The target, an HYR domain-containing protein from Dreissena polymorpha (possibly just one domain of it): MTDVTPPMYAECPSLLVFYADKSHDFTTVNWQEPLHSDNAGLAGTVARQVRGPSPGTVVQVGEYTVVYQAWDSENNTSNCEIQLAVKR

The starting minibinder, 66 residues long: SDPAAEKEVLDYYPYYYPLAENGKLTKRDLREFKRKMDKILPKVSEELRKSYEILYRNLAARAKPD

The site combined target strand residues, including F26, T28, R51, G56, T57, V58 and Q60, with the loop from G52 to P55. On binder helix 1, L10 lay against target F26, V58 and Q60, while Y17 and E21 met the loop. Binder helix 3 ran along target G56 to V58, with E47, S51 and N58 supplying hydrogen bonds.

All structures here were computed, and every verdict on binding came from a prediction about the interface, not a measurement. Mutations are always in the binder, and "the parent" is the best design at the time.

## Variant 1

Y17->H/I54->Q/A61->I was predicted to be strongly deleterious. In the parent, Y17 rested on target P53 and I54 on target G56 and T57, while A61 had no lasting contact. The variant could not be placed reliably. A polar glutamine may suit the I54 patch poorly, but that mutation was not tested alone.

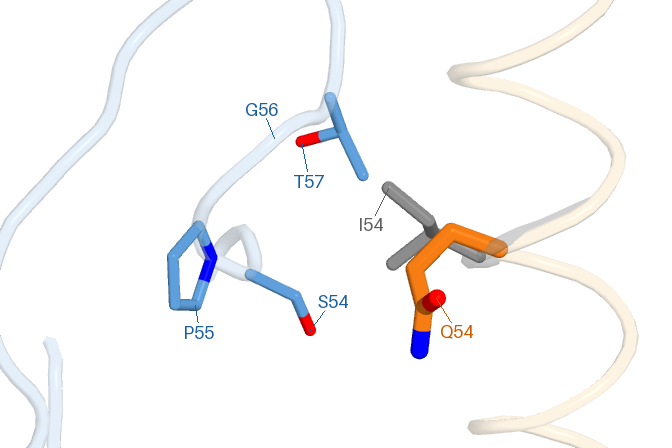
I54->Q overlaid on the parent's pose, with the old side chain gray, the new one orange and target S54 to T57 blue. Each close-up shows one of several predicted models, with close polar atoms joined by dashes; only those that persist from model to model count as bonds in the text.

## Variant 2

P3->A/E46->P/N58->Q gave a large predicted loss. Of the three, only N58 had a steady contact, a hydrogen bond to target S54. Glutamine's extra length might have spoiled it, or proline might have disturbed helix 3; with no dependable pose, neither could be confirmed.

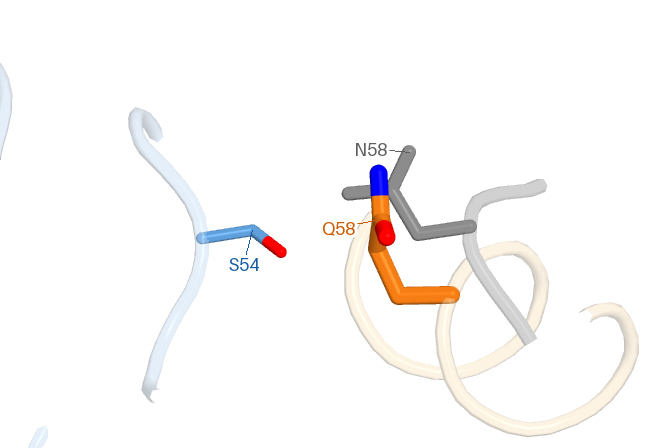
N58->Q beside target S54.

## Variant 3

E21->R/L55->F/N58->H was computed to be highly unfavorable. E21 had lain against target R51 and hydrogen-bonded to the G52 backbone, so arginine plausibly brought like charges together. L55 had only grazed target T57, and the S54 partner N58 changed too, leaving the blame unresolved.

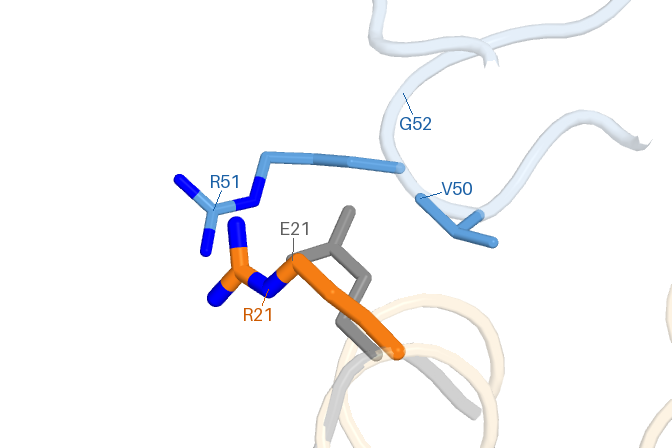
E21->R on the parent's pose, near target V50, R51 and G52.

## Variant 4

For P14->H/E21->F/I54->Y/R62->V, the predicted loss was again large. P14 and R62 had been marginal contacts, but E21 and I54 sat directly on the target. Phenylalanine cannot make glutamate's hydrogen bond to target G52, and tyrosine may have been too bulky against target G56 and T57.

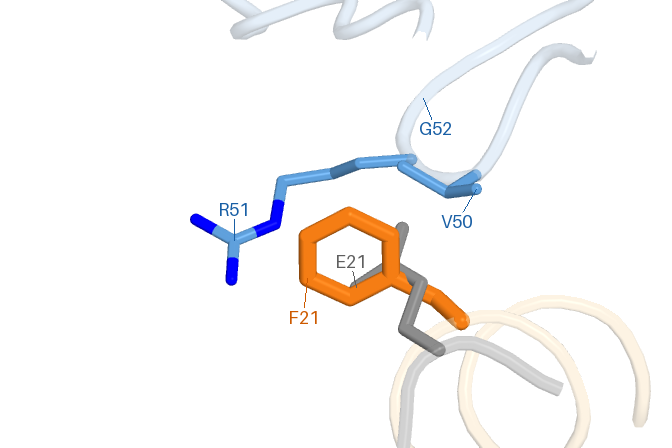
E21->F on the parent's pose, with target V50 to G52.

## Variant 5

P14->M alone was predicted to be strongly deleterious. The proline had only brushed target Q60, yet without it the binder had no convincing placement. The contacts do not explain this, although replacing a proline could alter the shape of helix 1.

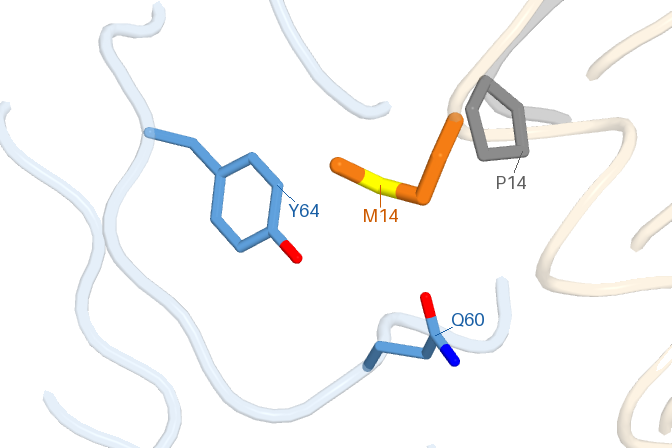
P14->M near target Q60 and Y64.

## Variant 6

Y13->W/Y17->L/S51->L/N58->S came out as a large predicted loss. S51 had nestled against target T57 and V58 and hydrogen-bonded to the V58 backbone. Leucine lacks the hydroxyl and needs more room, making it a reasonable suspect, though the residues facing target P53 and S54 also changed.

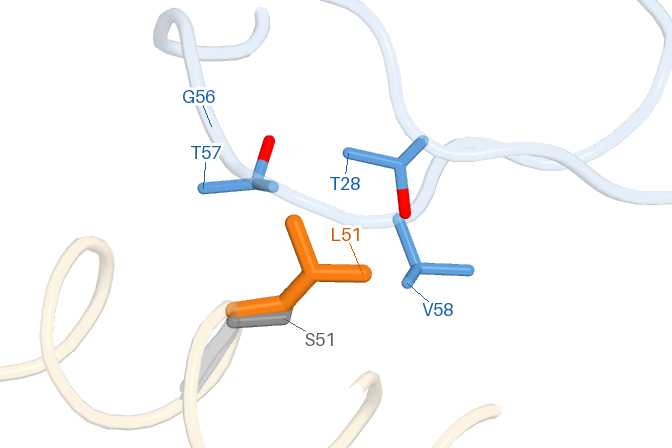
S51->L on the parent's pose, among target T28, G56, T57 and V58.

## Variant 7

Y17->Q was predicted to be beneficial, and the variant became the parent. Tyrosine had leaned on target P53, whereas glutamine only skimmed target G52. In the new model, binder Y13 lay against target P53 and Y64, so removing the ring may have let helix 1 settle differently.

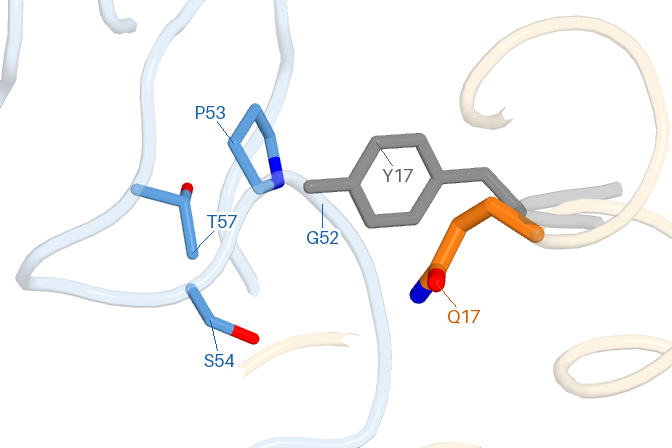
Y17->Q with target G52, P53, S54 and T57.

## Variant 8

Y13->H/L55->E/N58->M/R62->Y was computed to be unfavorable. H13 lost the packing on target P53 and Y64, E55 lost a light touch on target T57, and M58 gave up the hydrogen bond to target S54. Y62 kept the bond that R62 now made to the target Q49 backbone. A new salt bridge between binder E21 and target R51 apparently did not offset the losses.

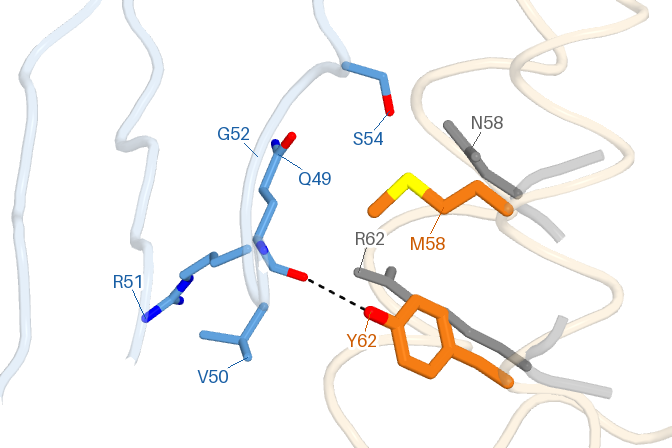
R62->Y and N58->M beside target Q49 to G52 and S54.

## Variant 9

A large predicted loss followed L10->R/E47->D/I54->V/N58->I. All four had been interface residues, and no trustworthy pose remained. Arginine put a charge where leucine had covered target F26, and aspartate may have been too short for E47's hydrogen bond to target T28.

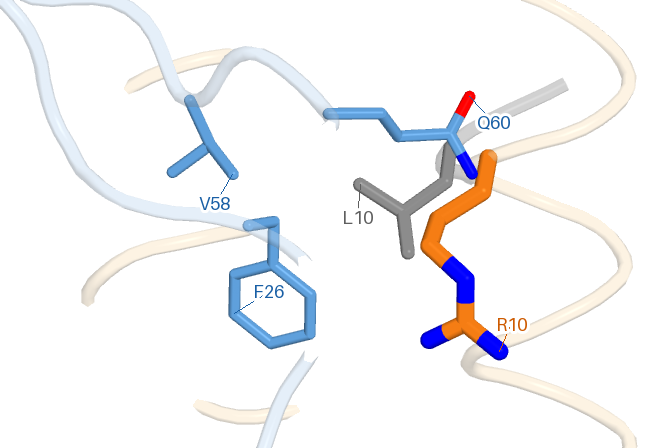
L10->R on the parent's pose, facing target F26, V58 and Q60.

## Variant 10

Y12->K/E21->H/I54->S was predicted to be severely deleterious. Y12 had hardly reached target V58, so the other two seem likelier causes. Serine offers little of isoleucine's surface to target G56 and T57, and histidine removes the negative charge beside target R51.

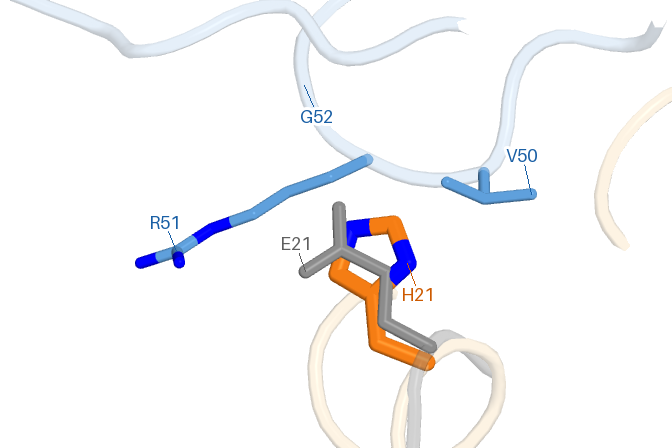
E21->H on the parent's pose, next to target V50, R51 and G52.

## Variant 11

L10->I/Y13->F/E47->P/L48->F was computed to be very unfavorable. E47 had hydrogen-bonded to target T28 and rested on V58; proline cannot make that bond and can strain a helix. The other three mutations reshaped packing residues, and their effects could not be separated.

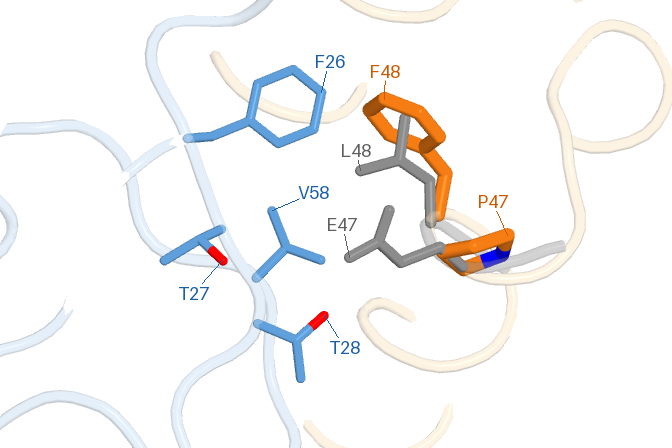
E47->P and L48->F on the parent's pose, with target F26, T27, T28 and V58.

## Variant 12

P14->M/L48->F/L55->I gave a predicted gain, and all three were carried forward. L48 had contacted target V58, and F48 reached target F26 as well. I55 sat more fully on target T57, M14 grazed target Q60, and binder E47 added packing and a backbone hydrogen bond with target T28.

Broader nonpolar coverage is a plausible explanation, though no single mutation can take the credit. P14->M alone had been a large predicted loss in the starting design, so its surroundings seem to have mattered.

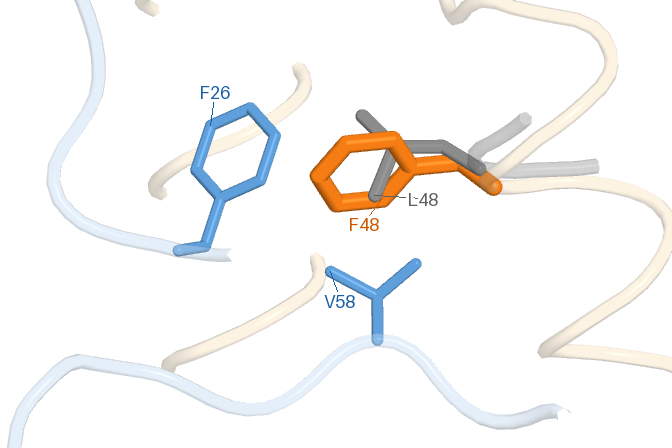
L48->F beside target F26 and V58.

## Variant 13

E21->D/N58->D/A61->R produced a large predicted loss. E21 had engaged target R51 and G52, N58 had bonded to target S54, and A61 had no regular partner. The variant's placement was too uncertain to show which change mattered.

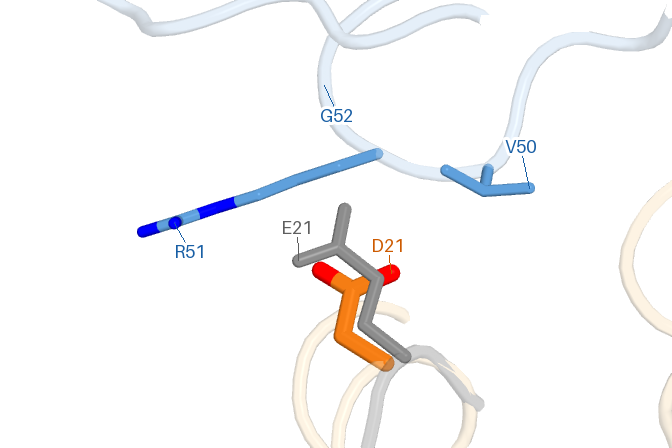
E21->D on the parent's pose, near target V50 to G52.

## Variant 14

E6->D/V9->A/E21->D/N58->D was computed to be favorable and became the parent. D21 kept glutamate's contacts with target R51 and G52 and added a backbone hydrogen bond to R51, while M14 settled onto target Q60. D58 only brushed target S54, D6 and A9 made no steady contact, and E47 lost its recently added contacts with target T28.

Variant 13 shared E21->D/N58->D, so either A61->R was harmful there or E6->D/V9->A compensated here.

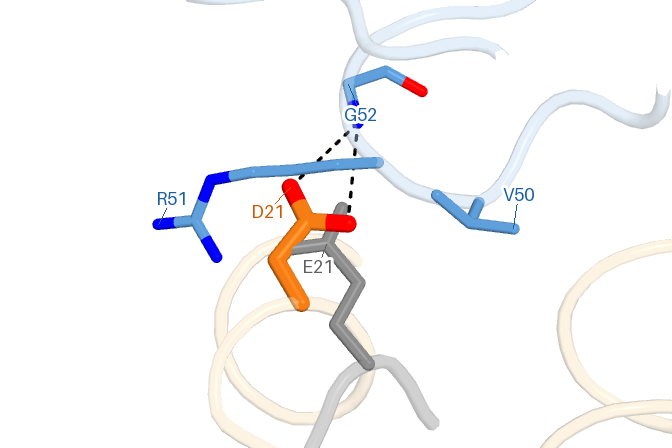
E21->D with target V50, R51 and G52.

## Variant 15

L10->T on its own was predicted to be strongly deleterious. Leucine had covered target F26 and Q60, and the variant found no reliable pose. Threonine is shorter, more polar and less suited to a helix, so it probably could not maintain that packing.

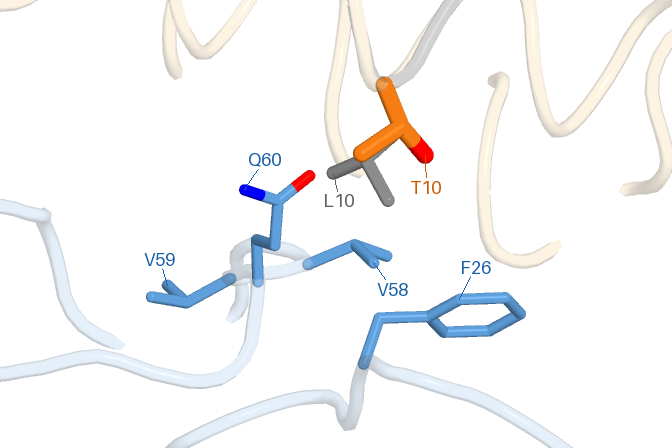
L10->T on the parent's pose, facing target F26 and V58 to Q60.

## Variant 16

With L10->H/D11->N/I54->F, the predicted loss was large. D11 had been peripheral, just touching target Q60. More likely, histidine was too polar for target F26, or phenylalanine too large for the close approach to target G56 and T57.

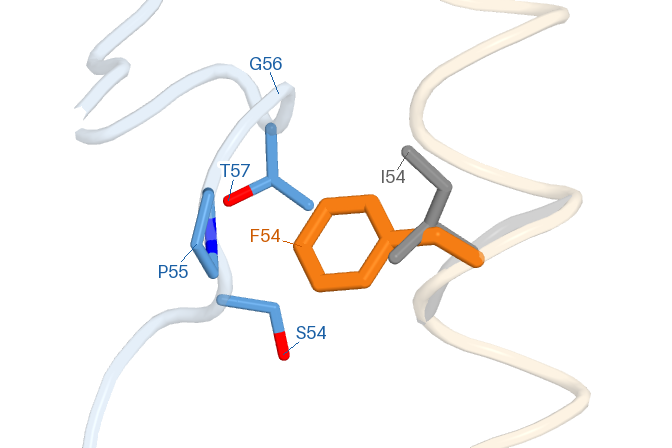
I54->F on the parent's pose, along target S54 to T57.

## Variant 17

F48->A was computed to be highly unfavorable. The ring had spanned target F26 and V58, and trimming it to a methyl group left no credible pose. As a single mutation, this argues that hydrophobic bulk at position 48 supported the modelled interface.

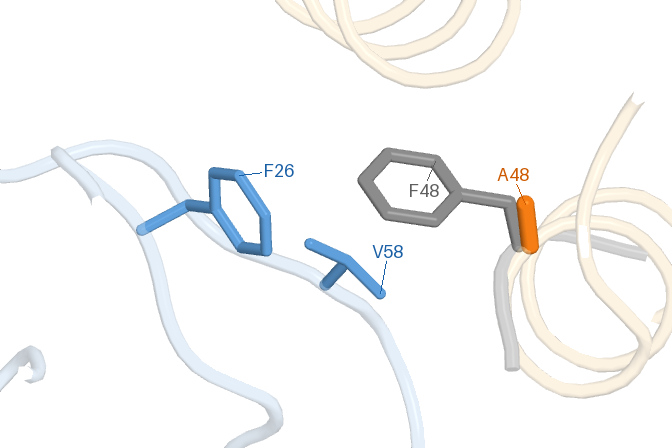
F48->A on the parent's pose, beside target F26 and V58.

## The resulting design

The best design was variant 14, a large predicted gain over the start, carrying E6->D/V9->A/P14->M/Y17->Q/E21->D/L48->F/L55->I/N58->D.

Its sequence: SDPAADKEALDYYMYYQPLADNGKLTKRDLREFKRKMDKILPKVSEEFRKSYEIIYRDLAARAKPD

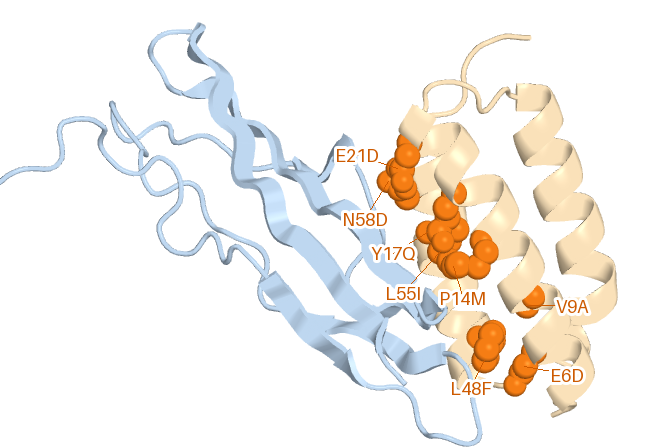
The final complex, with the target pale blue, the binder pale orange and side chains that differ from the start as orange spheres.

The predictions favored hydrophobic cover over target F26, V58 and Q60, supplied by binder L10 and F48 with M14 alongside. Positions 10 and 48 had the clearest evidence, since L10->T and F48->A were each enough for a large predicted loss. Along target G56 to V58, the best design used isoleucines at binder positions 54 and 55 and a small, backbone-bonding serine at 51.

Polar contacts flanked that patch: binder E47 with target T28, binder R62 with the target V50 backbone, and an acidic residue at binder position 21 with target R51 and G52. Glutamine was favored over tyrosine at 17, and the hydrogen bond to target S54 was dispensable in the final setting.

The predictions argued against small or polar replacements for binder L10 and against stripping the bulk from F48. More tentatively, because these changes came only in combinations, they disfavored replacing I54, enlarging S51, losing the acid at 21, or putting proline at 46 or 47.